Biochemist: What surface does this two-helix minibinder cover on its target, a response regulator from Bradyrhizobium?

The target sequence: MHLGHCQETSPGSTIVLVEDEDLLRELLEETLVEAGYGVLSTASGEEAAGLLNRGSVPRVLVTDVNLGRARMDGWEVARVARAIDPGCAILYVSGDSAHRWATEGVPQSVLLAKPFAPAQLVEAIWGLLTRSGSIPS

The starting binder: SREEFIRRFEDDMASEKRLLQRNLRDALEELEAELGGSPDVPAKAAEIRRAYAEGFATALTQMKQGFAKILARRDRAAQ

In silico complex, binder last:
Amino acid sequence: MHLGHCQETSPGSTIVLVEDEDLLRELLEETLVEAGYGVLSTASGEEAAGLLNRGSVPRVLVTDVNLGRARMDGWEVARVARAIDPGCAILYVSGDSAHRWATEGVPQSVLLAKPFAPAQLVEAIWGLLTRSGSIPS
Amino acid sequence: SREEFIRRFEDDMASEKRLLQRNLRDALEELEAELGGSPDVPAKAAEIRRAYAEGFATALTQMKQGFAKILARRDRAAQ
Repeated sequence: MHLGHCQETSPGSTIVLVEDEDLLRELLEETLVEAGYGVLSTASGEEAAGLLNRGSVPRVLVTDVNLGRARMDGWEVARVARAIDPGCAILYVSGDSAHRWATEGVPQSVLLAKPFAPAQLVEAIWGLLTRSGSIPS
Repeated sequence: SREEFIRRFEDDMASEKRLLQRNLRDALEELEAELGGSPDVPAKAAEIRRAYAEGFATALTQMKQGFAKILARRDRAAQ
């Protein structure tokens, strides 16, 4: 895994995925791996924060905002990632309306509403990476 | 079991459909707040309703296909 700053600009960038539902987590991981990304899957905000604090800061953090009964939700995980690397791209997955994203979301993040097609996930990540100028044409 | 998964998935999708209806209502309220009184509102509202319905149907179909592939792979691994 790359440590430190998210500087990669090509397919194969590292994603940290945070999703507490087993089957959904496997679907999302498979989708991202098939798209050419390296994926570190986690089942909780605490697990994700642990990875981030140990220096496994990804190019993109993909996190469900509602992570079950865990103390740390996706809003907090994203804030941890951005505190470590302000350039980390953030994609929230949410079953809520966009109004919570407007107040809770970190700047320049994207929200993808559930349900979404796997292609929508890949497109949203590509949009984040191209918006930052991280993916060469 | 496969039957239990399908039951849970159908329950989850019923919940997601209610969430879709809420998000659609929020989008239509936002449209009205921005353009209330415009003659364009009915057409724009129809476009929003169509986009939400088509988006949900596509997402639902593709998620079912994805889960089916994962379950089939799990079944083969259990052999």

Structural biologist: It covers a helix bearing the target's Leu23 and Leu27, edged by acidic Glu26 and Glu30, and neighbouring loops carrying Gly95, Asp96, Pro115 and Phe116. Every structure and outcome I describe is computed, not measured.

Biochemist: Call the best design so far the parent. Does the F5V+I70M mutant retain, exceed or fall short of the parent's binding?

Structural biologist: It is predicted to fall far short. In the parent, Phe5 rests on target Leu23, and Ile70 on target Glu26 and Leu27. The mutant cannot be placed reliably, so I have no new contacts to compare and cannot blame either mutation alone.

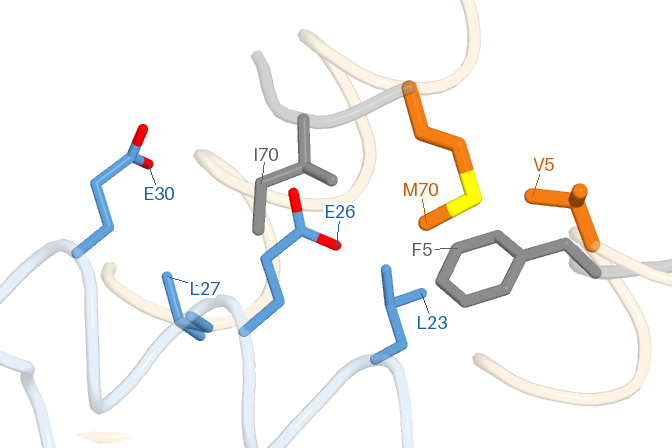
F5V+I70M laid onto the parent's pose, with old side chains gray, new ones orange, and target Leu23, Glu26, Leu27 and Glu30 blue. Only one of the repeated predictions is pictured each time, with dashes for its possible hydrogen bonds; some don't hold up in repeat predictions, and the text doesn't count them.

Biochemist: What is your verdict on F5M alone: a help, a hindrance or neither?

Structural biologist: A major hindrance, by prediction. Methionine is still hydrophobic, yet no dependable binding arrangement emerges. I infer that this parent relies on the broad, rigid ring of its Phe5 to cover target Leu23.

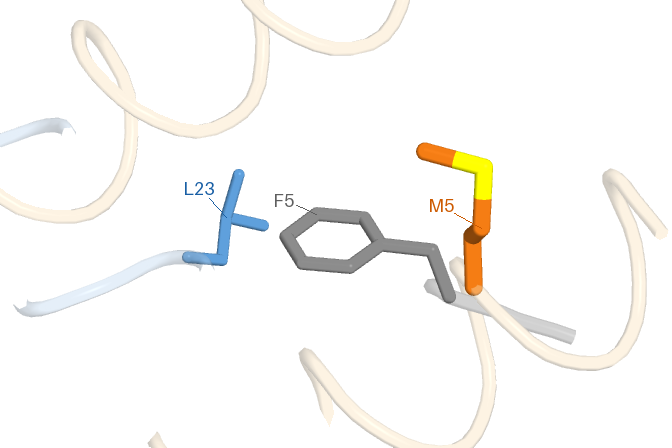
F5M laid onto the parent's pose, beside target Leu23.

Biochemist: What happens to affinity with M63V+G66S?

Structural biologist: Predicted affinity falls sharply. The parent's Met63 reaches target Pro115, while its Gly66 only grazes target Leu27. Valine shortens the first side chain and serine brings a hydroxyl near a hydrophobic one. Either could hurt, but the mutant's placement is too uncertain to tell.

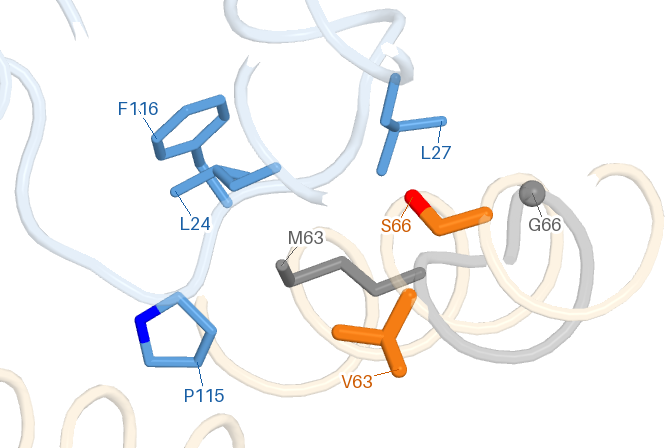
M63V+G66S laid onto the parent's pose, with target Leu24, Leu27, Pro115 and Phe116.

Biochemist: Does A59F improve complementarity at the interface?

Structural biologist: No, modelled binding worsens greatly. The binder's small Ala59 sits against target Pro115 and Phe116, and with phenylalanine no convincing complex forms. The ring may be hard to accommodate in this particular parent.

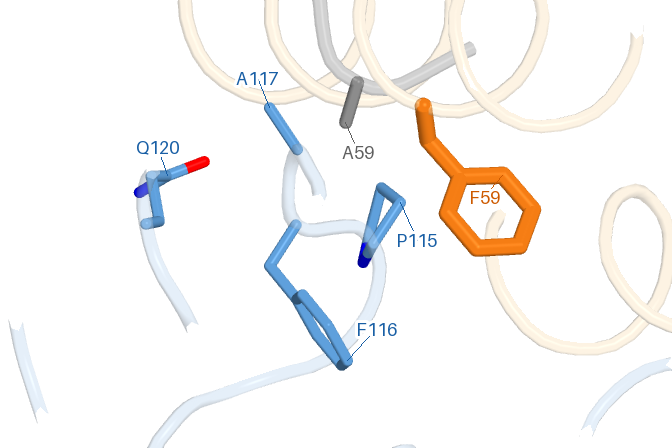
A59F with target Pro115, Phe116, Ala117 and Gln120.

Biochemist: What would you expect G66V to do to binding strength?

Structural biologist: I expect it to strengthen binding greatly. Where glycine on the binder's second helix hardly reaches target Leu27, valine packs against Leu27, Glu30 and Pro118. It plausibly fills a gap, and replacing glycine may also steady the helix.

Elsewhere, binder Phe9 gains target Leu27, binder Ala59 gains target Ala117, and binder Arg22 hydrogen-bonds to the backbone of target Gly95, although binder Arg73 loses its salt bridge to target Glu26. This mutant becomes the parent.

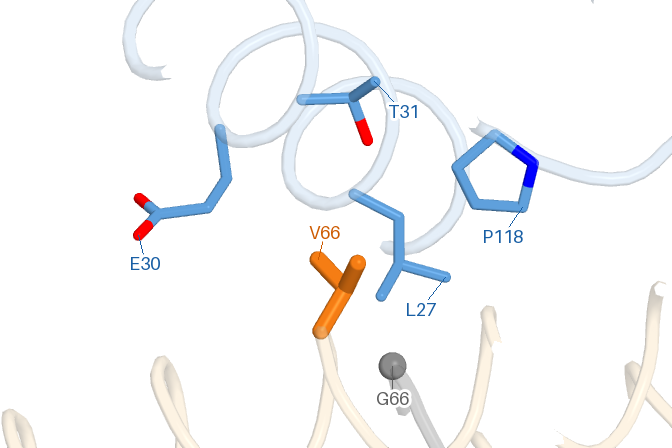
G66V with target Leu27, Glu30, Thr31 and Pro118.

Biochemist: Does F5Y+E16L match, exceed or fall short of that parent?

Structural biologist: It falls far short in the prediction. Binder Phe5 and Glu16 lie against target Leu23 and Pro115, respectively. The mutant adds a hydroxyl to one and strips the charge from the other, but without a trustworthy pose I cannot say which matters.

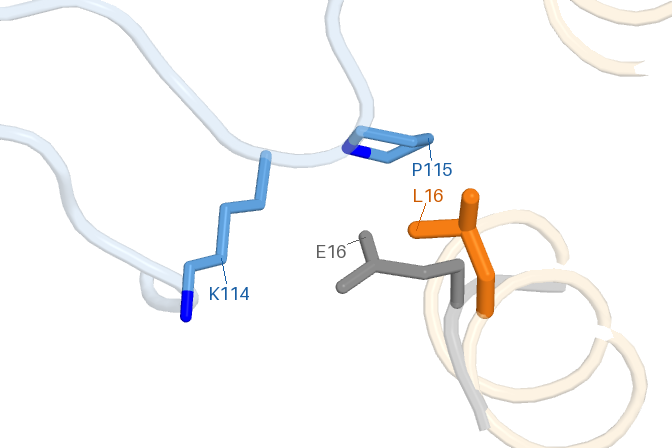
E16L laid onto the parent's pose, with target Lys114 and Pro115.

Biochemist: Is L20N+Q62E a help, a hindrance or neither?

Structural biologist: A predicted help. Binder Asn20 touches target Pro115, as leucine does. Binder Glu62 keeps glutamine's packing on target Pro118 and its hydrogen bond to the Ala119 backbone, and adds contact with Ala117. That addition might contribute, but neither mutation is isolated. Both carry forward.

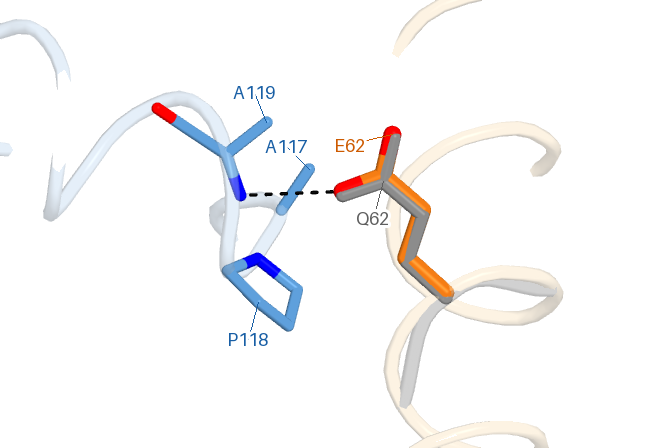
Q62E with target Ala117, Pro118 and Ala119.

Biochemist: How does affinity respond to V66W?

Structural biologist: Computed affinity drops steeply. Tryptophan keeps valine's contacts with target Leu27 and Glu30 but loses Pro118, and the binder shifts. Its Phe9 leaves target Leu23 and Leu27, and its Leu19 leaves target Gly95. New contacts, from binder Phe5 to target Glu21 and binder Met13 to target Lys114 and Pro115, do not compensate. The indole seems too large for the space valine fills.

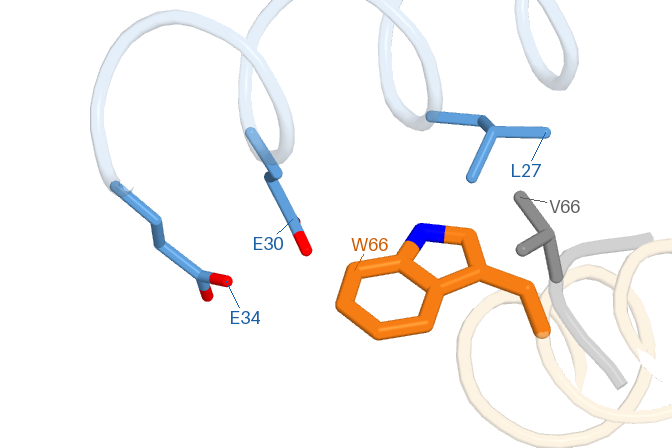
V66W with the parent laid onto the new pose, showing target Leu27, Glu30 and Glu34.

Biochemist: Does N20I+F56Y give a better fit?

Structural biologist: No, predicted binding is much worse. The parent's Asn20 and Phe56 both meet target Pro115, one from each helix. A branched isoleucine or an extra hydroxyl could disturb that shared site, though the mutant has no reliable placement to show it.

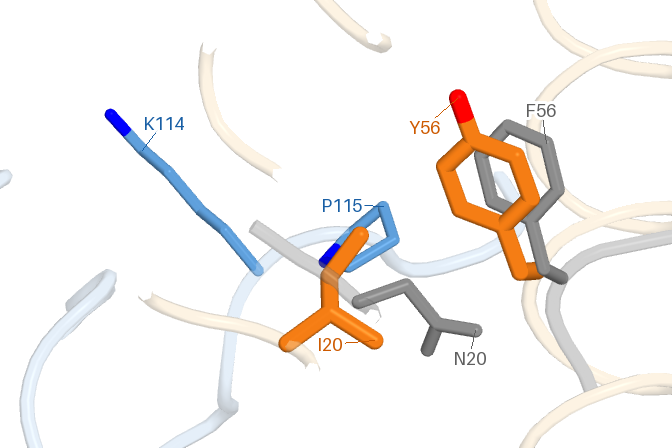
N20I+F56Y with target Lys114 and Pro115.

Biochemist: What should D12L+E62Q do to binding, if anything?

Structural biologist: Strengthen it, the prediction says. Binder Asp12 scarcely touches target Leu23, whereas leucine packs against both Leu23 and Leu24. Binder position 62 returns to glutamine, giving up target Ala117 but keeping Pro118 and the Ala119 hydrogen bond. Trading a charge for a hydrocarbon beside two leucines makes chemical sense, although the gain belongs to the pair. This is the new parent.

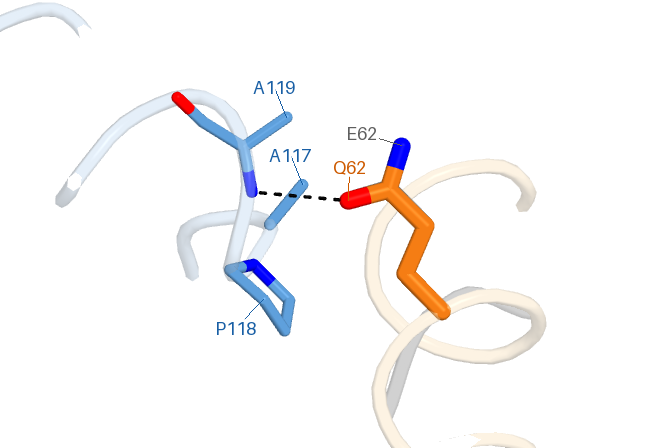
E62Q with target Ala117, Pro118 and Ala119.

Biochemist: Does T58V+Q62V bind as well as the parent, better or worse?

Structural biologist: Far worse, as modelled. Binder position 58 only brushes target Ala117 with either side chain. Binder Val62 still touches target Pro118, but cannot make glutamine's hydrogen bond to the Ala119 backbone. That loss is my likeliest explanation, though T58V may share the blame.

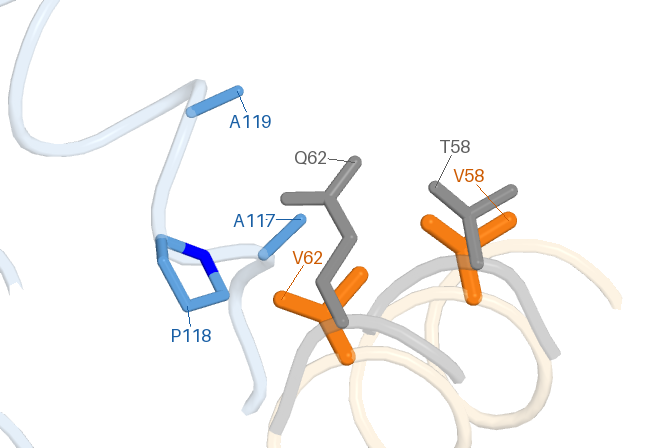
T58V+Q62V with target Ala117, Pro118 and Ala119.

Biochemist: Your verdict on F5M+M63Y: help, hindrance or neither?

Structural biologist: Neither, really, in the prediction. Binder Tyr63 keeps methionine's contacts with target Leu27 and Pro118, adding Leu28 and a hydrogen bond to the Phe116 backbone. However, binder Met5 only skims target Leu23, binder Ala59 loses target Phe116, and binder Val66 loses target Pro118. Gains may offset losses, or this parent may need its Phe5 less than the starting design does. The parent stays.

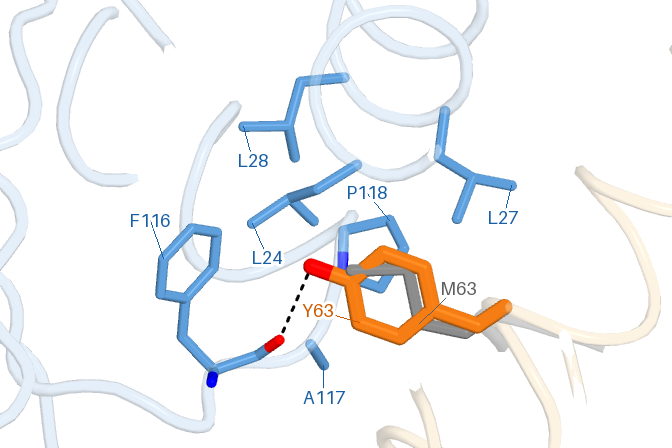
M63Y with target Leu24, Leu27, Leu28, Phe116, Ala117 and Pro118.

Biochemist: What happens to affinity when R8Y+L12Q is introduced?

Structural biologist: Predicted affinity falls a long way. The parent's Arg8 leans on target Leu23, and its Leu12 covers target Leu23 and Leu24. Polar glutamine probably suits that patch poorly, but the mutant's position is unresolved and the tyrosine could also be responsible.

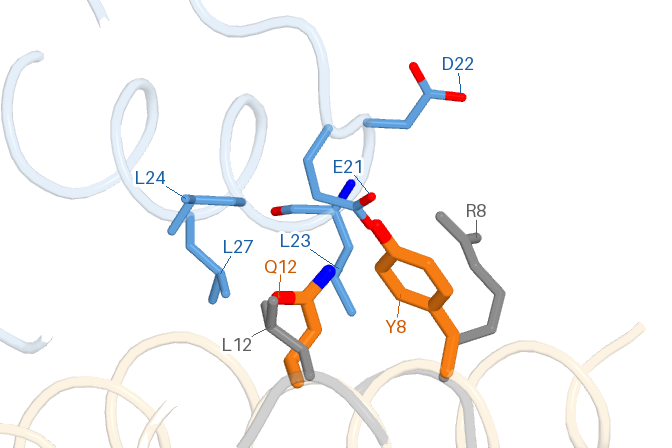
R8Y+L12Q laid onto the parent's pose, with target Glu21, Asp22, Leu23, Leu24 and Leu27.

Biochemist: Does L12I improve complementarity?

Structural biologist: No, computed binding is about unchanged. Isoleucine covers the same target Leu23 and Leu24 and also reaches Glu21. Binder Arg8 gains a salt bridge to target Glu21 and binder Glu16 meets target Lys114, while binder Phe9 loses target Leu23. Either hydrophobic isomer seems to serve, and the parent keeps leucine.

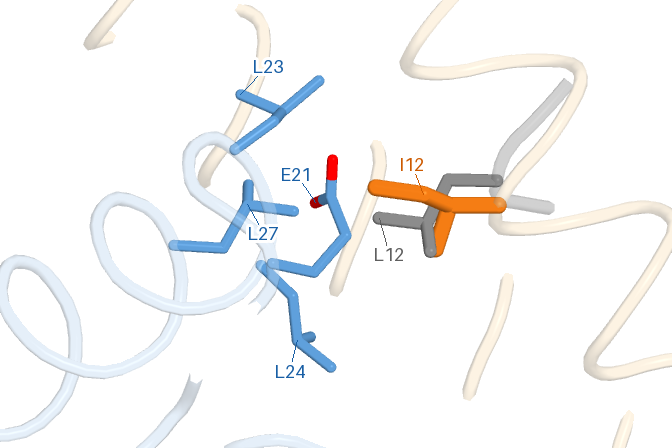
L12I with target Glu21, Leu23, Leu24 and Leu27.

Biochemist: What would you expect from F5Q+L19M?

Structural biologist: I expect little change in binding. Binder Met19 packs against target Gly95 and Lys114 just as leucine does. Binder Gln5 gives up most of phenylalanine's contact with target Leu23. Perhaps that is tolerable because binder Leu12 now covers the same residue. Neither mutation is kept.

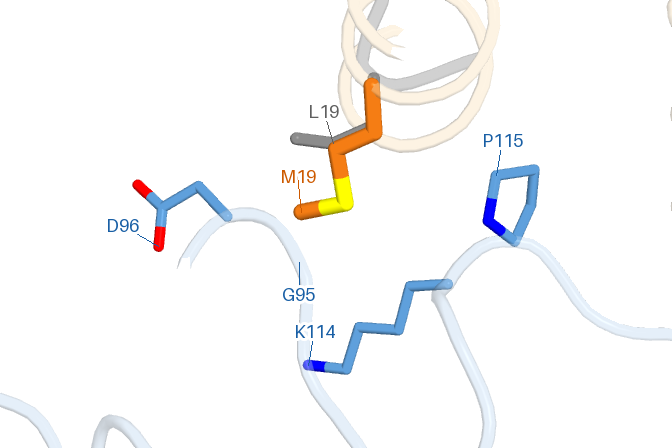
L19M with target Gly95, Asp96, Lys114 and Pro115.

Biochemist: Does E16Q+A59F retain, exceed or fall short of the parent's binding?

Structural biologist: It is predicted to retain it. Binder Gln16 preserves glutamate's contact with target Pro115. Binder Phe59 keeps alanine's contacts with target Phe116 and Ala117 and adds Pro115. So the ring that is so costly in the starting design can fit, whether because of the changed parent or the accompanying E16Q. The parent remains as it is.

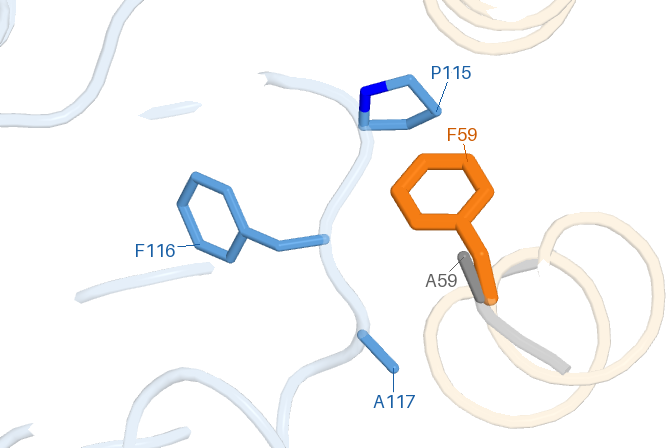
A59F with target Pro115, Phe116 and Ala117.

Biochemist: Does R8H help, hinder or do neither?

Structural biologist: Neither, as computed. Histidine rests on target Leu23 as arginine does and adds a hydrogen bond to target Glu21. That bond may earn little because it competes with water. The parent keeps arginine.

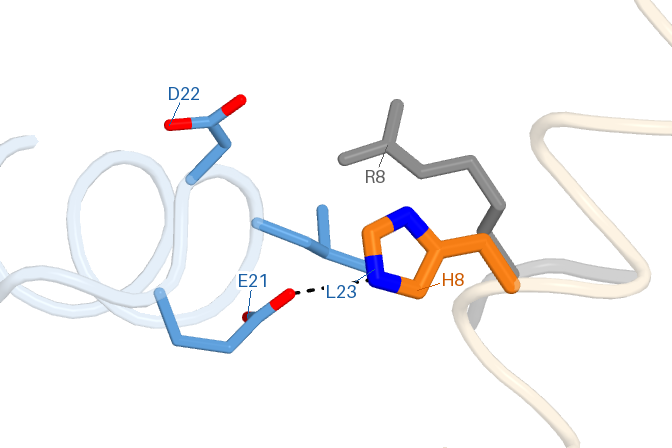
R8H with target Glu21, Asp22 and Leu23.

Biochemist: What does R8K+Q62I do to affinity?

Structural biologist: Modelled affinity falls sharply. The parent's Arg8 touches target Leu23, and its Gln62 engages target Pro118 and the Ala119 backbone. Lysine conserves the charge, whereas isoleucine's side chain cannot hydrogen-bond, so I suspect Q62I. With two mutations and no credible pose, that remains an inference.

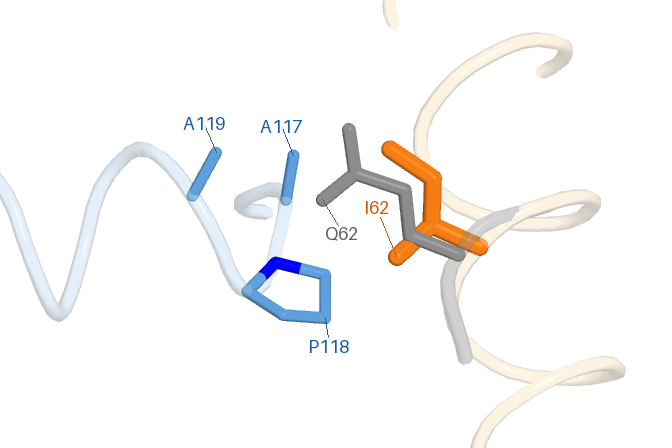
Q62I with target Ala117, Pro118 and Ala119.

Biochemist: Which design comes out best overall?

Structural biologist: The one carrying D12L+L20N+G66V, which is predicted to bind far better than the start and has a confidently modelled interface.

Its sequence: SREEFIRRFEDLMASEKRLNQRNLRDALEELEAELGGSPDVPAKAAEIRRAYAEGFATALTQMKQVFAKILARRDRAAQ

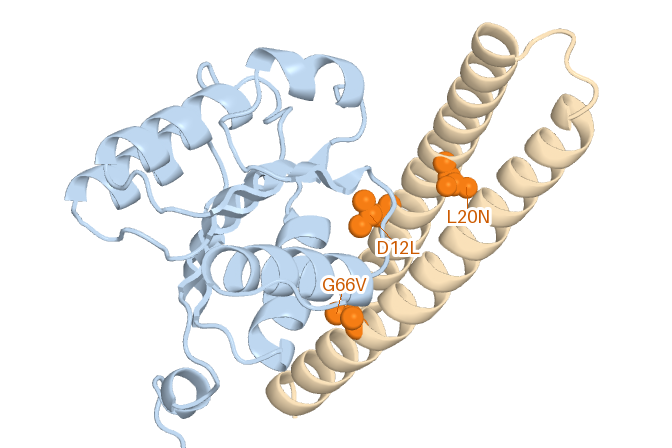
The whole final complex, with the target pale blue, the binder pale orange and the side chains changed by D12L+L20N+G66V as orange spheres.

Biochemist: So what does this target want from a binder?

Structural biologist: The predictions favor hydrophobic cover for target Leu23, Leu24 and Leu27, supplied by binder Phe5, Phe9, Leu12, Met63, Val66, Phe67 and Ile70. The clearest preference is for a medium-sized hydrophobic residue at binder position 66, where valine far outdoes both glycine and tryptophan. At binder position 12, leucine and isoleucine serve about equally.

Along the target's Pro115 to Pro118, the favored design packs its Glu16, Asn20, Phe56, Ala59 and Gln62. It also bonds to target backbone: binder Arg22 to Gly95, binder Asn23 to Lys114, and binder Gln62 to Ala119, a job glutamate can do too. Binder Arg22, Lys69 and Arg73 pair with target Asp96, Glu34 and Glu30, respectively, though no mutation tests those charges directly.

The predictions argue against valine or isoleucine at binder position 62, glutamine at 12, and N20I+F56Y, all on the evidence of double mutants. Binder positions 5 and 59 depend on context: substitutions are very costly in some mutants and tolerated in others, but never bring a predicted gain, so phenylalanine at 5 and alanine at 59 are the safer choices.